# Substitutions in a minibinder against an AsnC/Lrp domain protein

The target is a bacterial transcription regulator AsnC/Lrp ligand binding domain-containing protein.

Target sequence: MVTALVLLNLDRNQIKDVSQKLVDMQEVSEVYSVAGRYDLVAIIRVKNNEQIADTITGKFSELEGITATETLIAFNTFSRHDLELMFSIGE

Starting binder sequence: SNFIVVFRNGGNKRGWKLLREAILEFFEEVEEIIEENADSDSAEEIEKKKEKKAAEIVREFEKKLAS

In silico complex, binder last:
């Protein structure tokens, strides 16, 4: 399992259309509309590293209206067990 | 942390091509670092090497975008 997050800025008139297209991609597990520097956050979960590259630079690149992206590639993912250990002392 | 490599791209065709090359290079180099340092005593060193390599790749990617 490989996880990447893509933060997207879009032309305003494309936000709804791009959001729908992203949600329909099997590789995209979640899409968030956010407030701040970016319009959307897409979470990508795939089996291998090559699928990450193919998804981001193949499928996302075909979307119209993307003006900027920021791609975060995770080395490790937290498990629920790991997160419970990290925050068990109330921090 | 879970998110260690950040690639910023302006959405043009050249930028997408360079991004693909950078992502593939990153994964390839990480695999080499793991294979070359498969000694469990160096786990912390392996993570530092991954972070250093990631920073180098991001820097080179940004230089290519700017040119």

All structures and binding effects here are computed, and only experiments could confirm them.

## Design 1

Binder F3, in the strand, only grazes target I73 and A74. True or false: F3M is predicted to make the binder weaker.

False; predicted binding barely shifts, and the starting sequence remains the incumbent, the best design so far. M3 lies against target F75 and forms a backbone hydrogen bond with it, but these contacts bring no evident advantage.

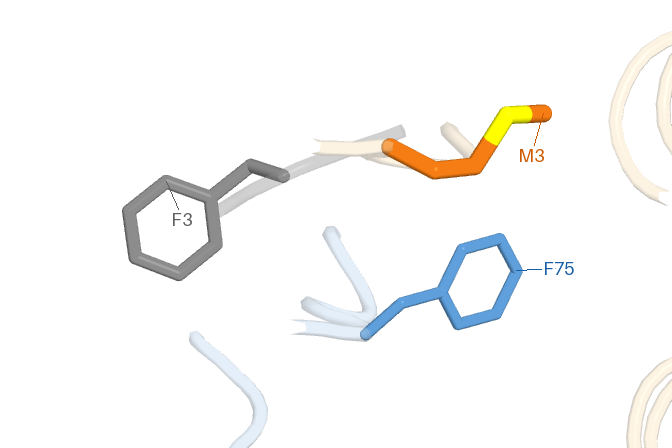
F3M beside target F75, with the old binder overlaid on the new pose, the old side chain gray, the new one orange and the target residue blue. The close-ups each come from a single predicted structure, whose polar contacts are dashed; the discussion ignores those that don't recur across predictions.

## Design 2

Binder N9, in the strand, pairs its backbone with that of target T69. Is complex formation favored or disfavored by N9S?

Neither, by prediction, so the incumbent stays. S9 keeps the pairing, which needs no particular side chain. New hydrogen bonds from binder G11 to target T67 and binder R20 to target T57 make no apparent difference.

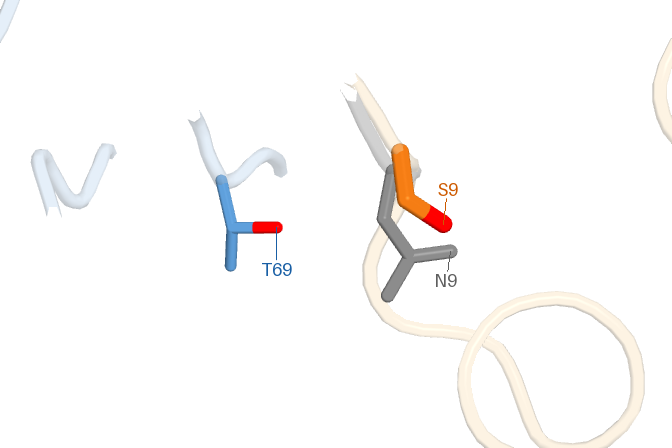
N9S beside target T69.

## Design 3

Binder F3 has only its glancing contact with target I73 and A74. True or false: relative to the incumbent, F3I would favor binding.

False; modelled binding is about the same, and F3 stays. I3 rests against target F75, as methionine does. This strand position seems to accept hydrophobic side chains of quite different shapes.

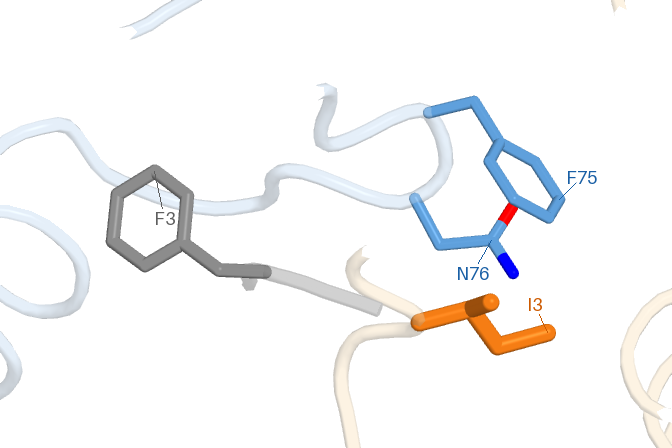
F3I near target F75 and N76, with the old binder overlaid on the new pose.

## Design 4

Binder S40 sits in a loop with no lasting target contact. Would S40T disrupt binding?

No, computed binding looks undisturbed, and the incumbent stands. T40 also makes no lasting contact, so its extra methyl group probably has nothing to engage. Binder R20 again gains a hydrogen bond to target T57.

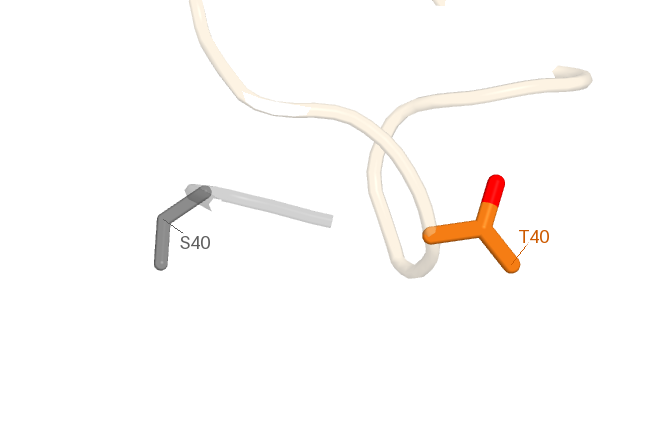
S40T, with the old binder overlaid on the new pose and no target residue near enough to draw.

## Design 5

Binder K50, in the second helix, has no consistent partner on the target. What would you predict for target engagement after K50M?

Engagement is predicted to strengthen, and K50M joins the incumbent. M50 settles against target F75 and L83. Binder S1 gains hydrogen bonds to target T77, while binder N2 leaves target F78. An uncharged, flexible side chain plausibly suits this hydrophobic patch better than lysine, though the new bonds at the chain's start may also contribute.

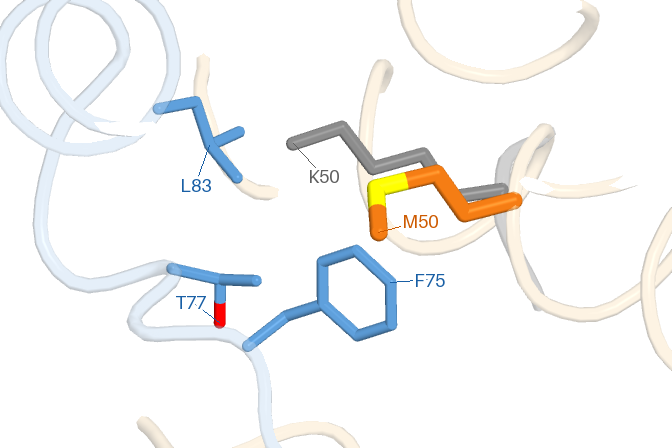
K50M near target F75, T77 and L83, with the old binder overlaid on the new pose.

## Design 6

Binder F7, in the strand, pairs its backbone with target T71 and leans on target I73. What does F7I do to binding?

It impairs predicted binding, so F7 stays. I7 keeps the backbone bond but loses target I73. Binder S1 also loses a hydrogen bond to target T77, and binder W16 and F27 lose target T57 and I52, respectively. The shorter, branched side chain probably cannot fill the ring's space.

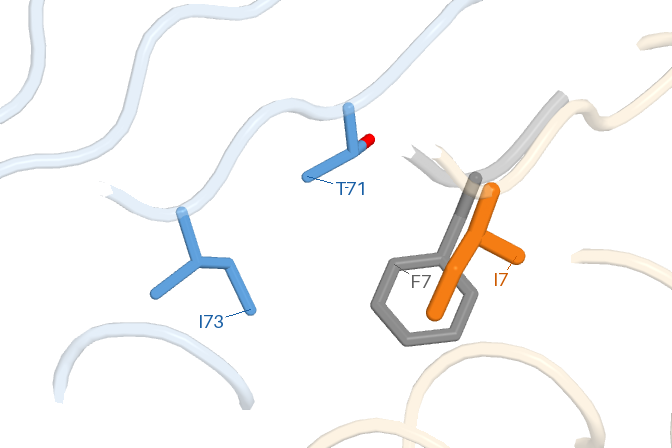
F7I beside target T71 and I73.

## Design 7

Binder V30, in the first helix, touches target F87. True or false: V30L is expected to weaken binding.

False; computed binding hardly moves, and the incumbent is kept. L30 reaches target F75 as well as F87, and binder N2 and F26 pick up target N76 and I73. However, binder M50 loses target F75, so the larger side chain may mostly redistribute the packing.

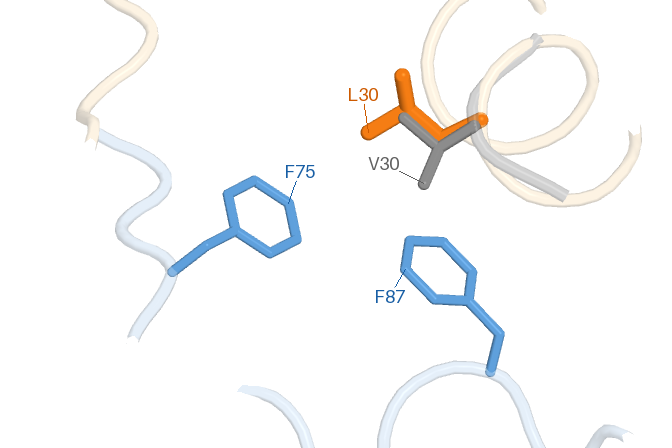
V30L beside target F75 and F87.

## Design 8

Binder F7 supplies both a backbone bond to target T71 and contact with target I73. Does F7D favor or disfavor complex formation?

Formation is predicted to be disfavored, and the substitution is dropped. The D7 backbone pairs with target T69, while binder V5 takes over target T71, suggesting that the strand slips in register. Binder S1 loses its bonds to target T77. Like isoleucine, aspartate lacks the ring's reach, and its charge probably suits this nonpolar spot poorly.

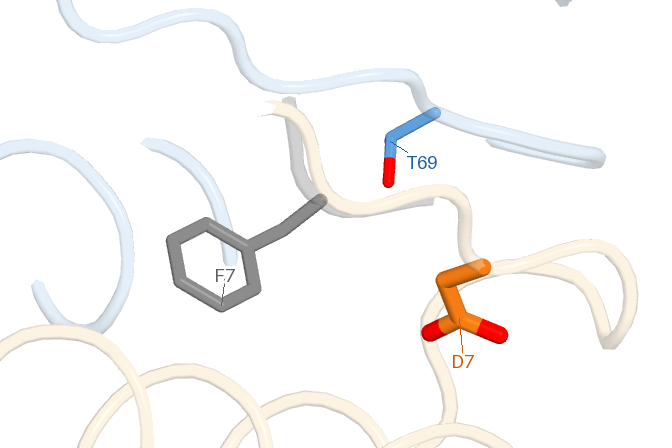
F7D beside target T69, with the old binder overlaid on the new pose.

## Design 9

Binder E35, in the first helix, lies against target I89. True or false: compared with the incumbent, E35I would favor binding.

False; predicted binding is essentially unaffected, so E35 remains. I35 touches the same target residue and adds no partner. This contact near the target's chain end seems to gain little from a more hydrophobic side chain.

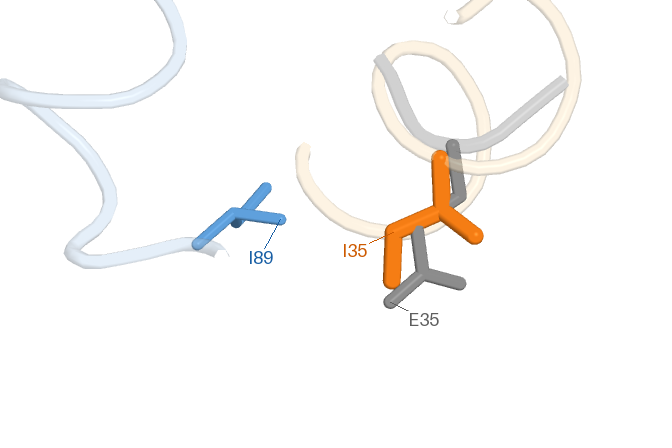
E35I beside target I89.

## Design 10

Binder G11, in a loop, just brushes target I66. Would G11S disrupt binding?

No, modelled binding is much as before, and G11 is retained. S11 hydrogen-bonds to the backbone of target I66 and contacts both I66 and T67. Binder E35 meanwhile loses target I89, so gains and losses may cancel.

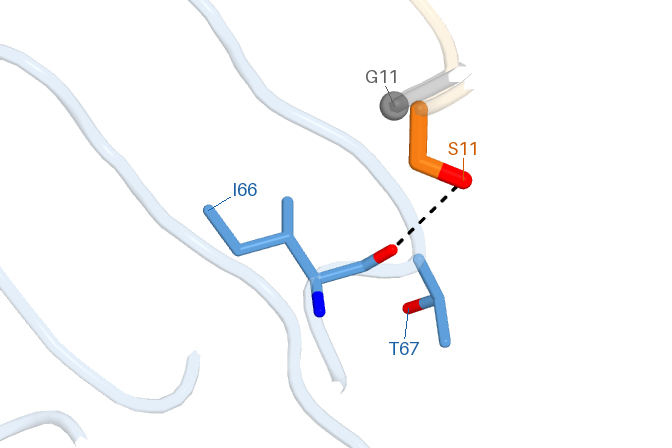
G11S beside target I66 and T67.

## Design 11

In the incumbent, binder N9 holds target T69 through hydrogen bonds involving the backbone. What consequence do you expect N9H to have for engagement?

Stronger engagement is predicted, and N9H is carried forward with K50M. H9 keeps the backbone pairing and also lies against target T69. Binder K13 gains a salt bridge to target E62, and binder L19 trades target T57 for I56 and T71, although binder W16 and I23 lose target T57 and A53. The ring may offer a packing surface that asparagine and serine lack, but the changes along the helix could matter too.

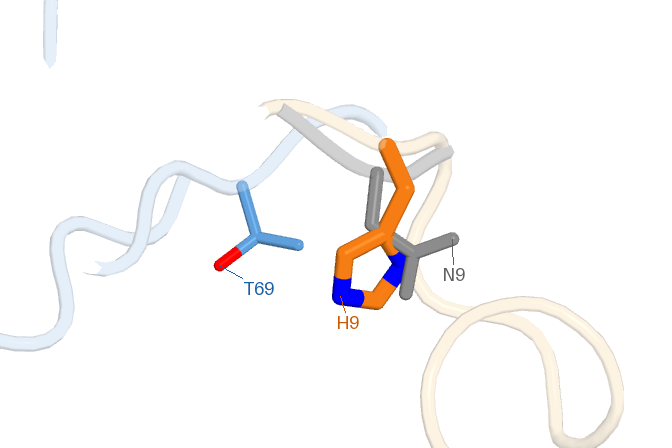
N9H beside target T69.

## Design 12

Binder V6, in the strand, touches target L72, while binder I23 and F26, in the first helix, touch target I73 and F75, respectively. How does V6T/I23M/F26A affect binding?

It enhances computed binding, and all three substitutions enter the incumbent. T6 meets target E70 as well as L72, M23 reaches target I52 and T71, and A26 only skims target F75. Binder F7 and V30 gain target I73 and F75, while binder F27 and V30 lose target F87.

Threonine may suit its partly polar surroundings, and removing a bulky ring may let flexible methionine and its neighbors settle closer. No single substitution can be credited, since they arrive together.

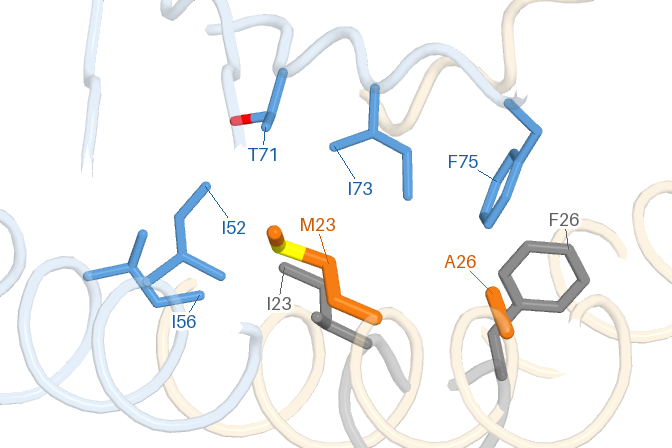
I23M/F26A among target I52, I56, T71, I73 and F75.

## Design 13

Binder G11 now makes light contact with target I66 and T69 from its loop. True or false: G11A is predicted to give a weaker binder.

True; predicted binding is far weaker, and glycine stays. A11 contacts target I66 and T67 and forms a backbone bond with T67. However, binder K13 loses its salt bridge to target E62, and binder H9 and W16 lose their packing with target T69 and I66.

The methyl group may unsettle these neighbors. Yet the larger serine is tolerated in an earlier incumbent, so size alone is no explanation, and the contacts do not fully account for so large a drop.

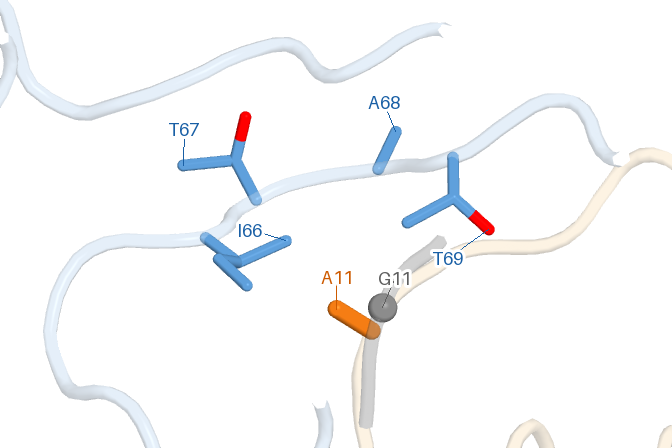
G11A near target I66, T67, A68 and T69.

## Design 14

Binder D39, in a loop, forms a salt bridge with target R80. Is complex formation favored or disfavored by D39G?

Neither; modelled formation is about the same, and the incumbent holds. G39 gives up the bridge and finds no lasting replacement. The charge pair probably contributes little, as is common where water competes for both partners.

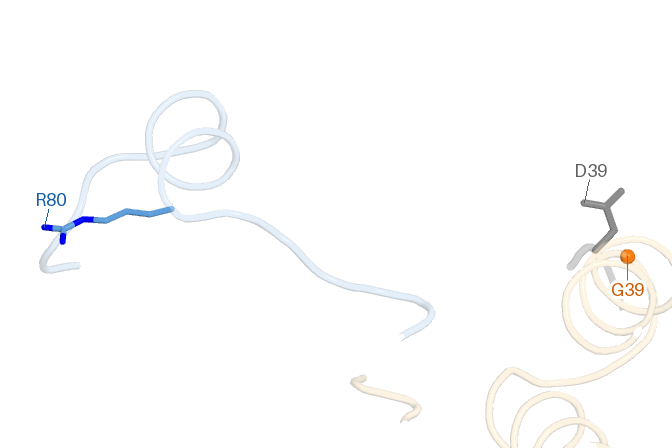
D39G near target R80.

## Design 15

In the binder's first helix, W16 nestles among target V6, L8, I56, F60, S61, I66 and T69. Binder A26 grazes target F75, and binder V30 rests on it. True or false: relative to the incumbent, W16Q/A26F/V30M would favor binding.

False; binding is predicted to be strongly disfavored, and none of the three is kept. Q16 retains only target S61, F26 touches target I73 and F75, and M30 meets target F87. Binder V5 and F7 lose their packing with target F75 and I73, and the bridge from binder K13 to target E62 disappears.

The likeliest cause is that smaller, polar glutamine leaves a hydrophobic pocket unfilled, although no design tests W16Q alone.

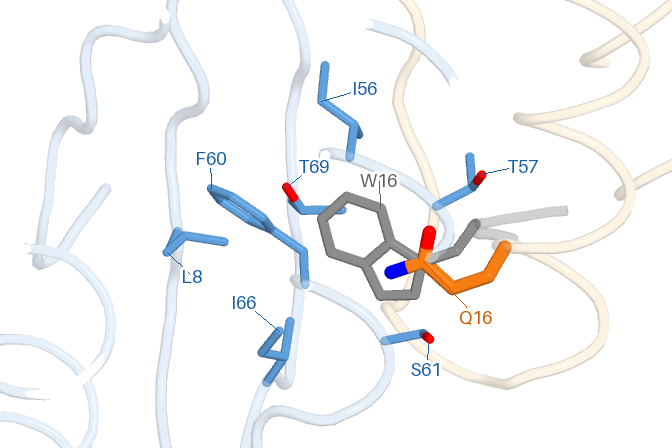
W16Q among target L8, I56, T57, F60, S61, I66 and T69.

## Design 16

Binder F27, in the first helix, contacts target V2, N49, I73 and F75. Would F27Y disrupt binding?

No, it enhances predicted binding and joins the incumbent. Y27 keeps target N49, I73 and F75 but loses V2. Binder M23 gains target I56, and binder M50 leaves target F75. The hydroxyl may suit the polar edge near target N49, but no new hydrogen bond appears, so the reason is uncertain.

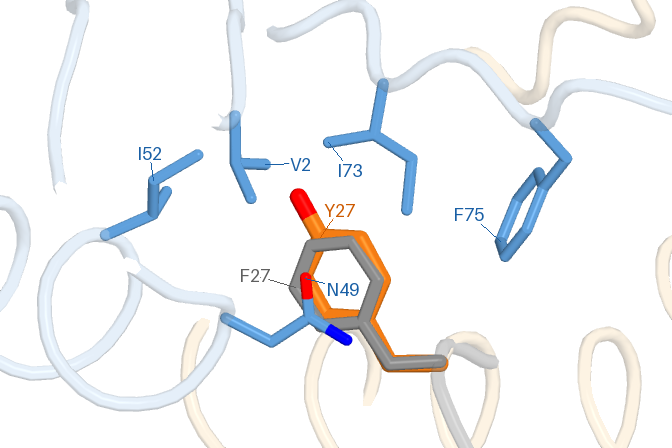
F27Y among target V2, N49, I52, I73 and F75.

## What the target wants from a binder

The best design overall is design 16, carrying V6T/N9H/I23M/F26A/F27Y/K50M. Its predicted binding is far better than that of the start, and its interface is modelled with confidence.

Final binder sequence: SNFIVTFRHGGNKRGWKLLREAMLEAYEEVEEIIEENADSDSAEEIEKKMEKKAAEIVREFEKKLAS

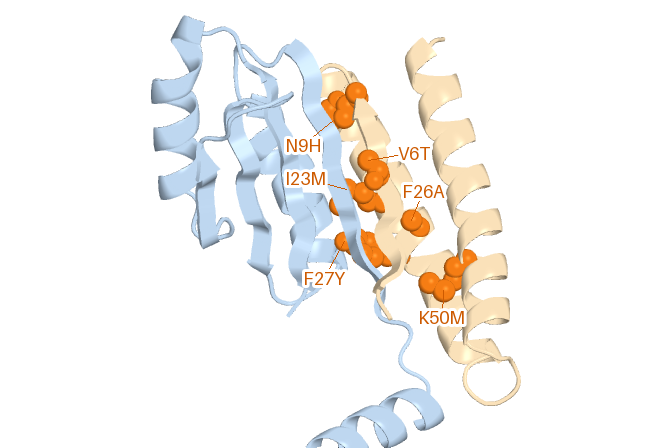
The final complex, with the target pale blue, the binder pale orange and side chains that differ from the start as orange spheres.

The predictions favor a binder strand held in register, with the backbones of S1, F3, V5, F7 and H9 paired to target T77, F75, I73, T71 and T69. Binder position 7 does better with phenylalanine than with isoleucine or aspartate, and position 9 prefers histidine to asparagine or serine. Position 3 accepts several hydrophobic residues.

On the binder's helices, they favor a large aromatic at 16 to fill the pocket around target I56, F60 and I66, tyrosine at 27, and methionine over lysine at 50. Flexible M23 and small A26 are supported only as a set with T6 in the strand.

The predictions argue against alanine at binder position 11 and against the combination that replaces W16 with glutamine. The substitutions tried at binder positions 35, 39 and 40 change little, as does V30L. An added contact often brings no predicted gain, so each substitution is best judged by what happens across the whole interface.